# Designing a minibinder against ribosomal protein uS5

How does a small helical protein grip a surface where greasy side chains lie among charged ones? This site on the small ribosomal subunit protein uS5 of Rickettsia bellii mixes valines, leucine and phenylalanines with arginines and acidic residues, across several strands and a neighbouring helix. A binder has to cover the nonpolar patches while leaving the charges with partners or water.

Target sequence: MSKVRKNEEALSEVLVDVNRVTKVVKGGRRFAFSAYVVVGDKAGRVGAGHGKAKEVNEAREKAKQAAKKKMMKVSLYQNRTIHHDVIGRSGAAKVVLRRAKAGTGVIAGGSMRAIFDSLGVHDIVAKSIGSTNVYTMIAATFDALKKLSSPKSIAARRDKKMNEIFIKSSDIQVNE

Starting binder: DSEEEFFPLNKELIMRYFRAKREGGDEEKIAKYEKLFKEFHKAMNKGNTDSEELIEKARKLLAQ

Predicted structure:
């Protein structure tokens, strides 16, 4: 009798970048590969990691294992998009994520698209500003994802922030 | 400058190989990508990173 298990799906795995690594040794140059991989369960969990090895498949496998260790859970609106607009940063990279209506699709650059596809997002608009470096763009995207809140999380955070903000709420800016 | 083309082509072969494997692409084309980037790796280990023959093979395969 085969057991039908719950959605213990194989993780989505996307190679987002591969580069050569050169090491100068006695007798010449030696080459290796650095791989950067995004993994996800298409149900709100996603991670990214990198690895190095002499062979491409080994580098990819190491990157996959590193990414699995860094997986995080992201609360999604209707299991298709993010709850609110958010900005993420890493180094010179800035990423803006915007909530989108059903049917919009994933409008994002290639490396960011890998993250959203692996996460299970179907509708999102993302723009990167500044650096075009894949590693910093991925890092900025994950920074943005860490900042996302659900409606319940926003309510809990508001209670916490009200305690901290009472001191500053008198610094109200423009009337609008 | 063959080296200026060699490494970007090697990278593209690798990236296309893994994308095609993930998306269930043409099995023959997947095999051609793998064979060719392995030839690139062999050439790199021998210090032959200016092989015009490999570069042309990669250009031809990637143009399809």
């Amino acid at each position: 009798m085969s057991k039908v298990r719950k959605n213990e799906e194989a993780l989505s795995e996307v190679l987002v970048d591969v580069n050569r690594v050169t090491k100068v040794v006695k007798g010449g140059r030696r080459f290796a590969f650095s791989a950067y991989v995004v993994v996800g369960d298409k149900a709100g969990r996603v991670g990214a990691g990198h690895g190095k090895a002499k062979e491409v498949n080994e580098a990819r496998e190491k990157a996959k294992q590193a990414a699995k260790k860094k997986m995080m859970k992201v609360s999604l609106y209707q299991n298709r998009t993010i709850h609110h607009d958010v900005i993420g940063r890493s180094g010179a990279a800035k990423v803006v994520l915007r909530r989108a209506k059903a049917g919009t699709g994933v409008i994002a650059g290639g490396s960011m698209r890998a993250i959203f596809d692996s996460l299970g997002v179907h509708d999102i608009v993302a723009k990167s500003i500044g650096s075009t470096n894949v590693y910093t763009m991925i890092a900025a995207t994950f920074d943005a994802l860490k900042k996302l809140s659900s409606p319940k999380s926003i309510a809990a955070r508001r209670d916490k922030k009200m305690n901290e903000i009472f001191i500053k709420s008198s610094d109200i800016q423009v009337n609008e | 400058d063959s080296e200026e083309e060699f490494f970007p082509l090697n990278k593209e072969l690798i990236m296309r190989y893994f994308r095609a494997k993930r998306e269930g692409g043409d099995e023959e084309k997947i095999a051609k990508y793998e064979k060719l980037f392995k030839e690139f790796h062999k050439a790199m280990n021998k210090g032959n990173t200016d092989s015009e023959e490999l570069i042309e093979k990669a250009r031809k395969l990637l143009a399809q």

Every structure and effect on binding described here comes from computation, not experiment. Target residues are labelled as such, and all others belong to the binder. Each design is compared with its parent, the best design so far.

At the start, binder helix 1 lays Phe7, Ile14, Met15, Phe18 and Arg22 against the site. Glu3 forms a salt bridge with target Arg29, as does Lys11 with target Asp17. From helix 2, His41 and Met44 reach target Phe33.

## 1. Positions 7 and 12

What happens on changing phenylalanine 7 to tryptophan and glutamate 12 to glycine, both in helix 1?

Result: A predicted gain, and this becomes the parent. Phe7 lay against target Arg20 and Phe31, whereas the larger Trp7 spans target Val18, Asn19, Arg20 and Phe33. Position 12 makes no lasting contact, so the broader ring is the likelier cause, although the changes are not separated.

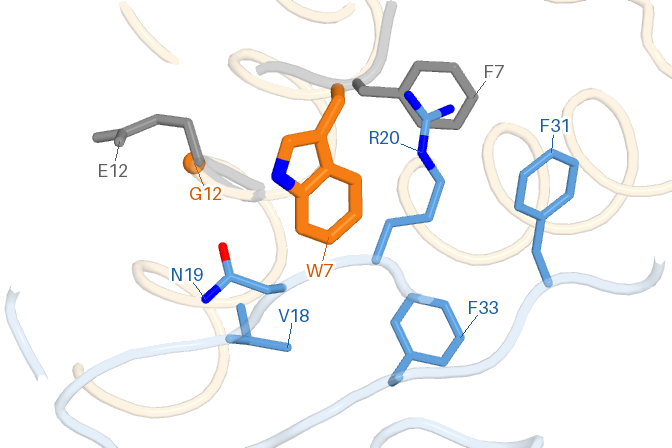
Phenylalanine 7 to tryptophan and glutamate 12 to glycine, with old side chains gray, new ones orange, and target Val18, Asn19, Arg20, Phe31 and Phe33 blue. The close-ups each come from a single predicted structure, whose polar contacts are dashed; a bond that most other predictions lack is treated as absent in the text.

## 2. Positions 33, 46, 49 and 60

What follows from tyrosine 33 to arginine, lysine 46 to alanine, threonine 49 to valine and lysine 60 to glutamate?

Result: Predicted binding is about the same, and the parent stays. Only Thr49, in a loop, grazed target Arg20, and none of the replacements holds a target contact.

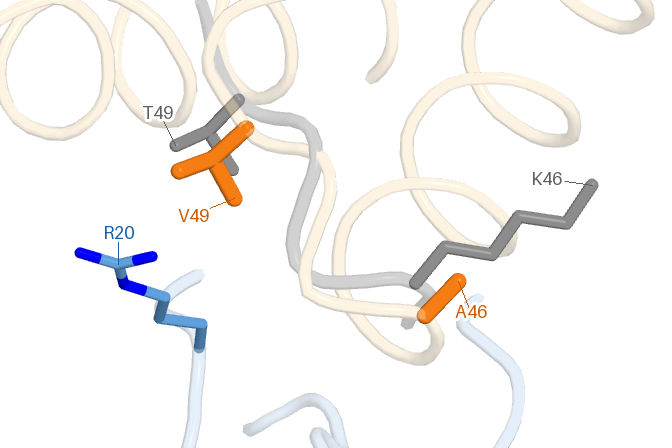
Threonine 49 to valine and lysine 46 to alanine, with target Arg20.

## 3. Position 2

Does changing serine 2 to alanine matter?

Result: The prediction hardly moves, so the change is dropped. Neither side chain engages the target from this end of helix 1.

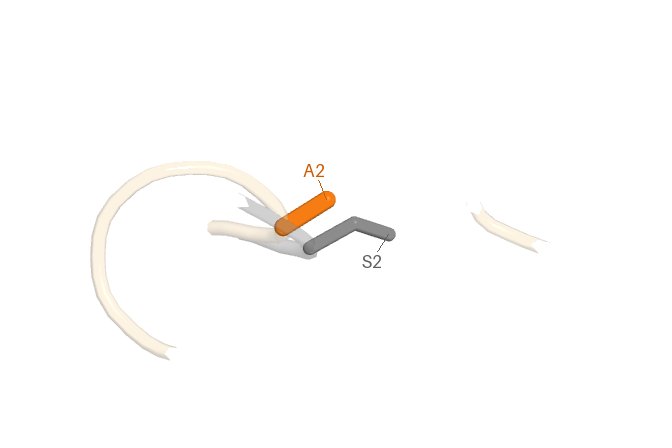
Serine 2 to alanine, with no target residue near enough to draw.

## 4. Positions 37, 40, 49 and 57

How does the binder fare with phenylalanine 37 to methionine, phenylalanine 40 to asparagine, threonine 49 to valine and lysine 57 to glutamine?

Result: It takes a slight predicted loss. Phe37 in helix 2 rested on target Val56, which Met37 only brushes, and Met44 leaves target Arg20 and Phe33. Thinner packing may outweigh the salt bridges that Glu3 gains, but no single change can be blamed.

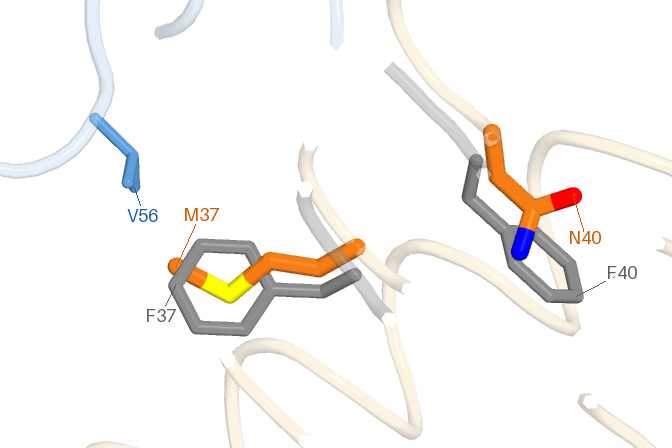
Phenylalanine 37 to methionine and phenylalanine 40 to asparagine, with target Val56.

## 5. Positions 8, 27, 51 and 56

What comes of proline 8 to arginine, glutamate 27 to proline, serine 51 to asparagine and glutamate 56 to glutamine?

Result: Together they give a predicted gain, and all four carry forward. None has a lasting target contact. Elsewhere, Glu3 pairs with target Arg20 and Arg29, and His41 hydrogen-bonds to the backbone of target Phe31. The effect seems indirect: removing a proline might steady helix 1, but that change is not tested alone.

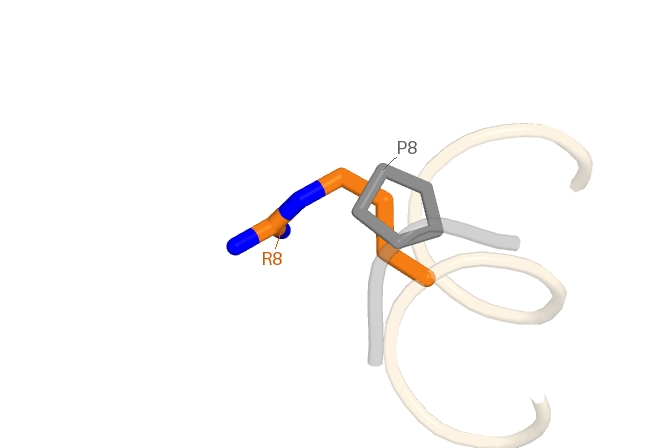
Proline 8 to arginine, with no target residue close enough to show.

## 6. Position 10

What does asparagine 10 to leucine do?

Result: A slight predicted gain makes this the new parent. Asn10 had no stable partner on the target, while Leu10 reaches from helix 1 to target Phe33. A nonpolar side chain plausibly helps shield that ring from water.

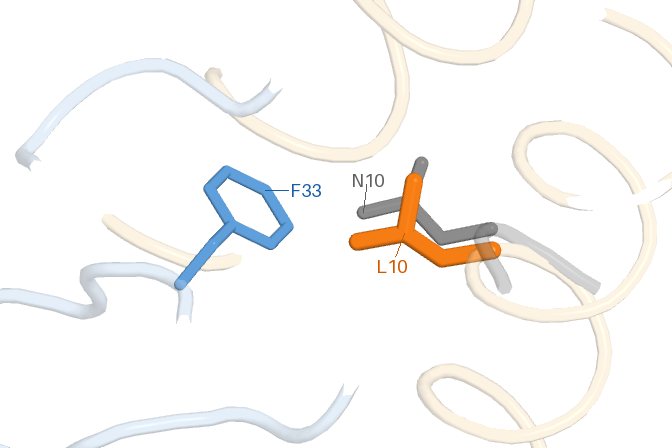
Asparagine 10 to leucine, with target Phe33.

## 7. Positions 7 and 29

What is the effect of tryptophan 7 to phenylalanine with lysine 29 to leucine?

Result: The predicted loss is large. The smaller ring returns to target Arg20 and Phe31, giving up target Val18, Asn19 and Phe33. Ile14 and Phe18 also shed contacts. Position 29 stays off the interface, which points to position 7 as the probable cause.

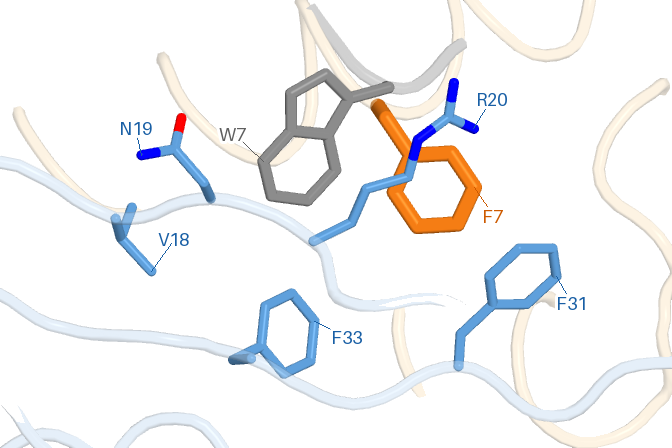
Tryptophan 7 to phenylalanine, with target Val18, Asn19, Arg20, Phe31 and Phe33.

## 8. Positions 18, 28, 40 and 59

How do phenylalanine 18 to tyrosine, glutamate 28 to lysine, phenylalanine 40 to methionine and arginine 59 to glutamate combine?

Result: They produce a predicted loss. Only position 18, in helix 1, meets the target, and tyrosine there hydrogen-bonds to target Asn57 but leaves target Val56. Leu10 and Ile14 both come off target Phe33. Reduced nonpolar contact may explain the loss, whichever change causes it.

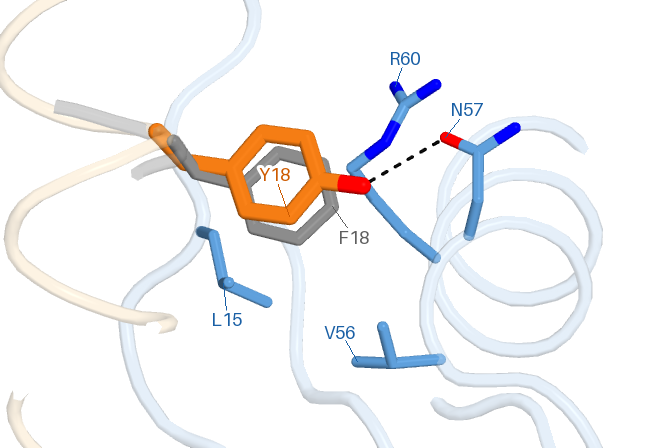
Phenylalanine 18 to tyrosine, with target Leu15, Val56, Asn57 and Arg60.

## 9. Positions 7 and 57

What if tryptophan 7 to phenylalanine comes with lysine 57 to glutamine?

Result: A large predicted loss follows. Phe7 again gives up target Val18, Asn19 and Phe33, while binder position 57 has no steady contact. Two similar losses with different accompanying changes strongly suggest that the tryptophan matters.

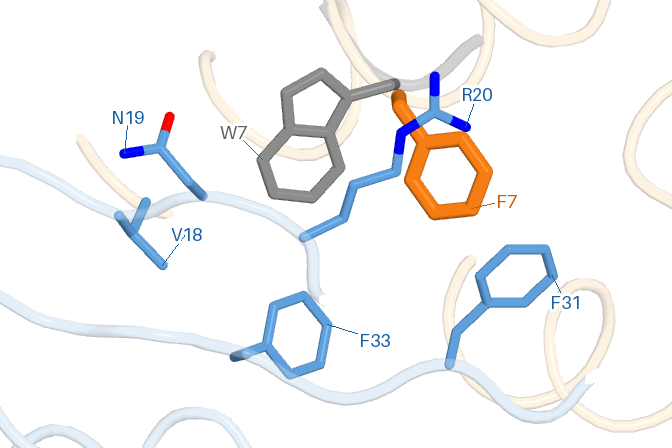
Tryptophan 7 to phenylalanine, beside target Val18, Asn19, Arg20, Phe31 and Phe33.

## 10. Positions 18 and 37

What do two added hydroxyls do, through phenylalanine 18 to tyrosine and phenylalanine 37 to tyrosine?

Result: They bring a slight predicted loss. Both rings stay on target Val56, and Tyr18 hydrogen-bonds to target Asn57. However, Lys11, His41 and Met44 each lose a contact, suggesting a small disturbance of the overall fit.

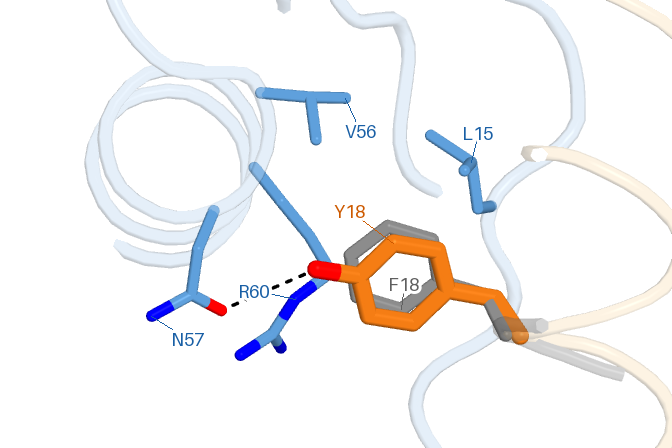
Phenylalanine 18 to tyrosine, beside target Leu15, Val56, Asn57 and Arg60.

## 11. Positions 4, 27, 37 and 51

What about glutamate 4 to aspartate, proline 27 to lysine, phenylalanine 37 to tyrosine and asparagine 51 to aspartate?

Result: This set shows a predicted loss. Asp4 keeps the salt bridge to target Arg20, and Tyr37 adds a hydrogen bond to target Asn57. Packing by Lys11, Met15 and Met44 thins, but the contacts do not reveal which change is responsible.

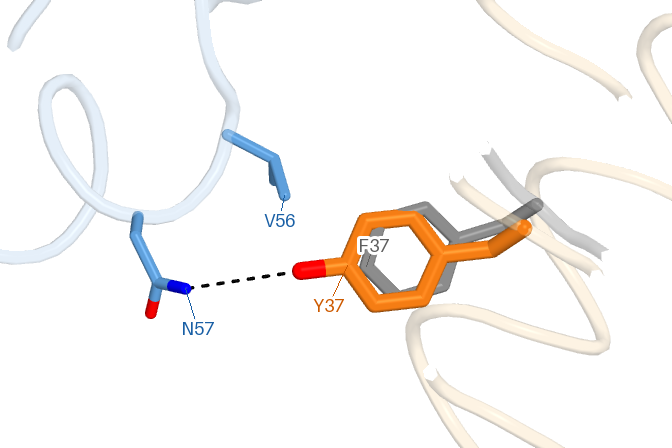
Phenylalanine 37 to tyrosine, with target Val56 and Asn57.

## 12. Position 15

How does methionine 15 to tyrosine in helix 1 compare?

Result: It is level in predicted binding, and the parent is kept. Tyr15 trades contact with target Val16 for a hydrogen bond to the backbone of target Val18, while Lys11 loses its salt bridge to target Asp17. The exchanges may roughly cancel.

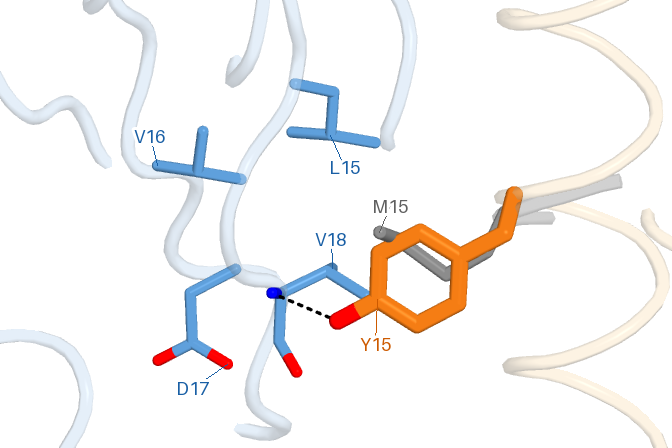
Methionine 15 to tyrosine, with target Leu15, Val16, Asp17 and Val18.

## 13. Positions 2, 17, 18 and 57

What happens with serine 2 to alanine, tyrosine 17 to histidine, phenylalanine 18 to tyrosine and lysine 57 to glutamine?

Result: There is no clear predicted gain or loss, and none is kept. His17 drops a faint contact with target Asn57. Tyr18 hydrogen-bonds to that residue and leaves target Val56, so tyrosine here is tolerated in at least one setting.

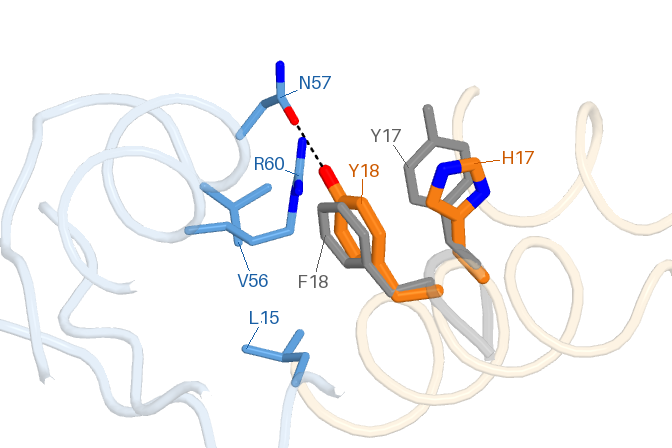
Phenylalanine 18 to tyrosine and tyrosine 17 to histidine, with target Leu15, Val56, Asn57 and Arg60.

## 14. Position 45

What does asparagine 45 to leucine do in helix 2?

Result: Predicted binding holds steady, and Asn45 stays. Its hydrogen bond to the backbone of target Phe31 gives way to leucine packing against the same residue, apparently an even trade. His41 also loses its bond to that backbone, without evident cost.

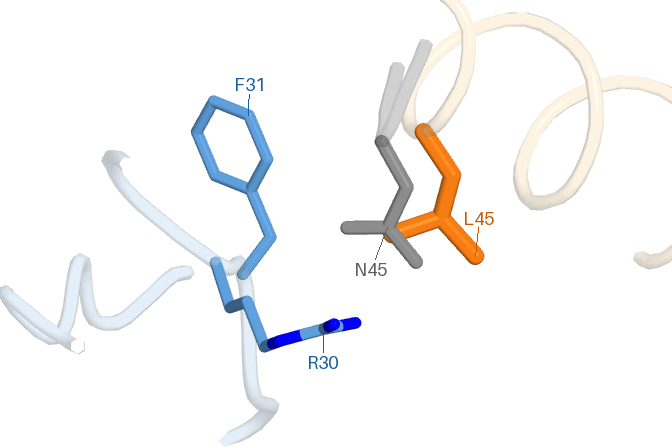
Asparagine 45 to leucine, with target Arg30 and Phe31.

## 15. Positions 17 and 34

Do tyrosine 17 to histidine and glutamate 34 to lysine shift the prediction?

Result: Not appreciably, so the parent remains. Both original side chains only skim target Asn57, and those marginal contacts seem dispensable.

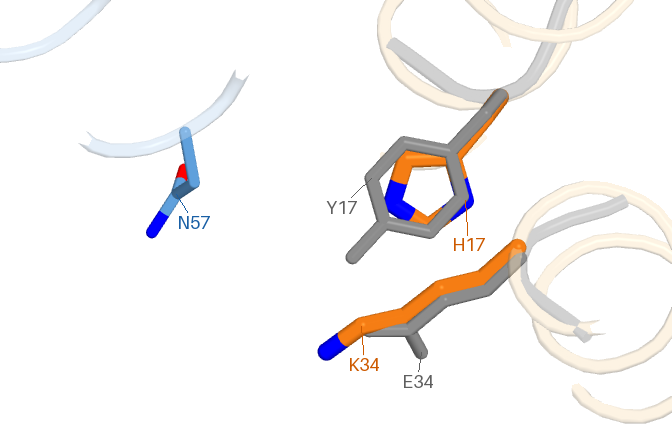
Tyrosine 17 to histidine and glutamate 34 to lysine, with target Asn57.

## 16. Positions 17 and 32

What if tyrosine 17 to histidine is paired with lysine 32 to alanine?

Result: The prediction is essentially unchanged, and neither is adopted. Position 32 makes no steady contact, and position 17 again gives up only a glancing touch on target Asn57.

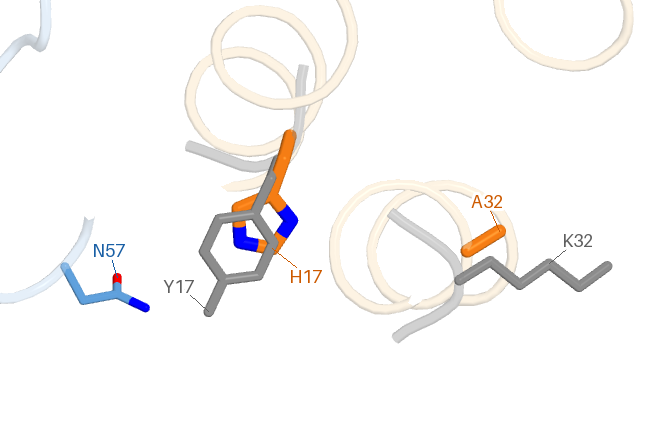
Tyrosine 17 to histidine and lysine 32 to alanine, with target Asn57.

## 17. Positions 3 and 18

How do glutamate 3 to tryptophan and phenylalanine 18 to tyrosine fare?

Result: The pair gives a predicted loss. Trp3 lies on target Phe31 but forfeits the salt bridges to target Arg20 and Arg29, and Glu4 loses its bridge too. Tyr18 again bonds to target Asn57. Lost charge pairing is a plausible cause, though the tyrosine may contribute.

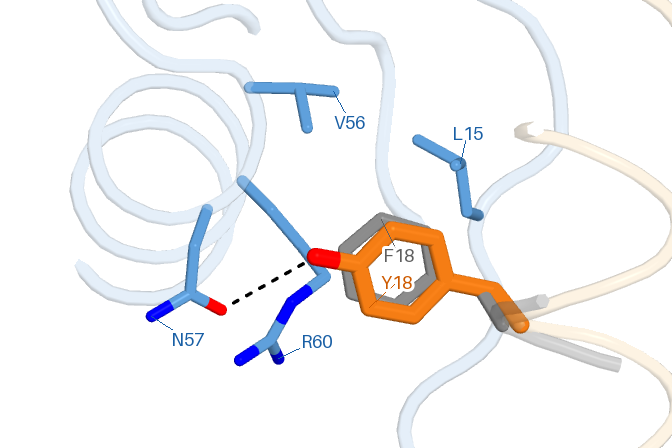
Phenylalanine 18 to tyrosine, near target Leu15, Val56, Asn57 and Arg60.

## 18. Position 41

What comes of histidine 41 to isoleucine in helix 2?

Result: On its own, it causes a predicted loss. Ile41 still touches target Phe33, but its side chain cannot hydrogen-bond to the backbone of target Phe31. Leu10 and Ile14 also leave target Phe33, and Phe37 leaves target Val56. Since design 14 loses the same bond harmlessly, the wider loss of packing probably matters.

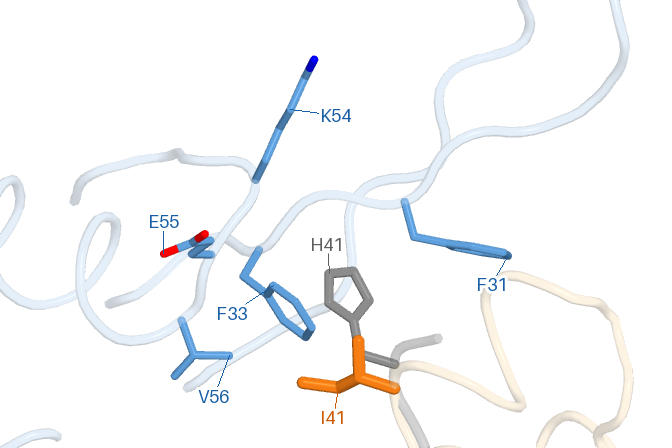
Histidine 41 to isoleucine, with target Phe31, Phe33, Lys54, Glu55 and Val56.

## The best design

Design 6 is the best overall, with a large predicted gain over the start and a confidently modelled interface. It carries Trp7 and Gly12 from design 1; Arg8, Pro27, Asn51 and Gln56 from design 5; and its own Leu10.

Final binder: DSEEEFWRLLKGLIMRYFRAKREGGDPEKIAKYEKLFKEFHKAMNKGNTDNEELIQKARKLLAQ

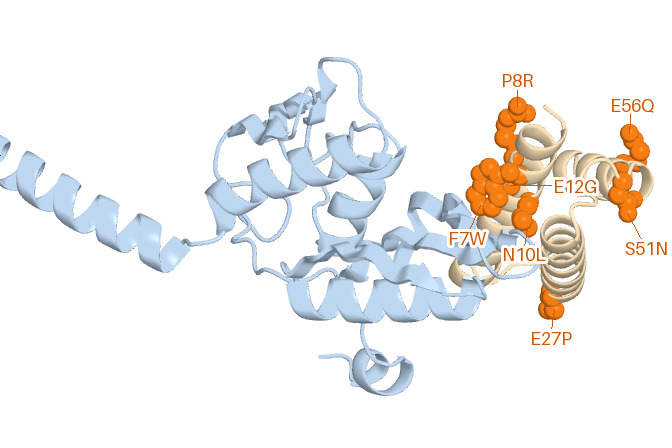
The final complex, with the target pale blue, the binder pale orange and side chains that differ from the start as orange spheres.

## What this target wants

The predictions most strongly favor tryptophan at position 7, spanning target Val18, Asn19, Arg20 and Phe33. A nonpolar stripe continues along helix 1, with Leu10 and Ile14 on target Phe33, Met15 along target Leu15 to Val18, and Phe18 on target Leu15 and Val56. Phe37 covers target Val56 from helix 2.

Around this core, the favored design pairs charges: acidic residues at positions 3 and 4 face target Arg20, Glu3 also reaches target Arg29, and Lys11 meets target Asp17. Position 41 favors histidine, which can both pack and hydrogen-bond, while position 15 tolerates tyrosine and position 45 leucine.

The predictions argue against phenylalanine at position 7 and isoleucine at 41. Less firmly, because the changes come in groups, they disfavor tryptophan at 3 and replacing the phenylalanines at 18 and 37. No design that adds a hydrogen bond to target Asn57 yields a predicted gain, so preserving the nonpolar fit appears more valuable than adding polar contacts there.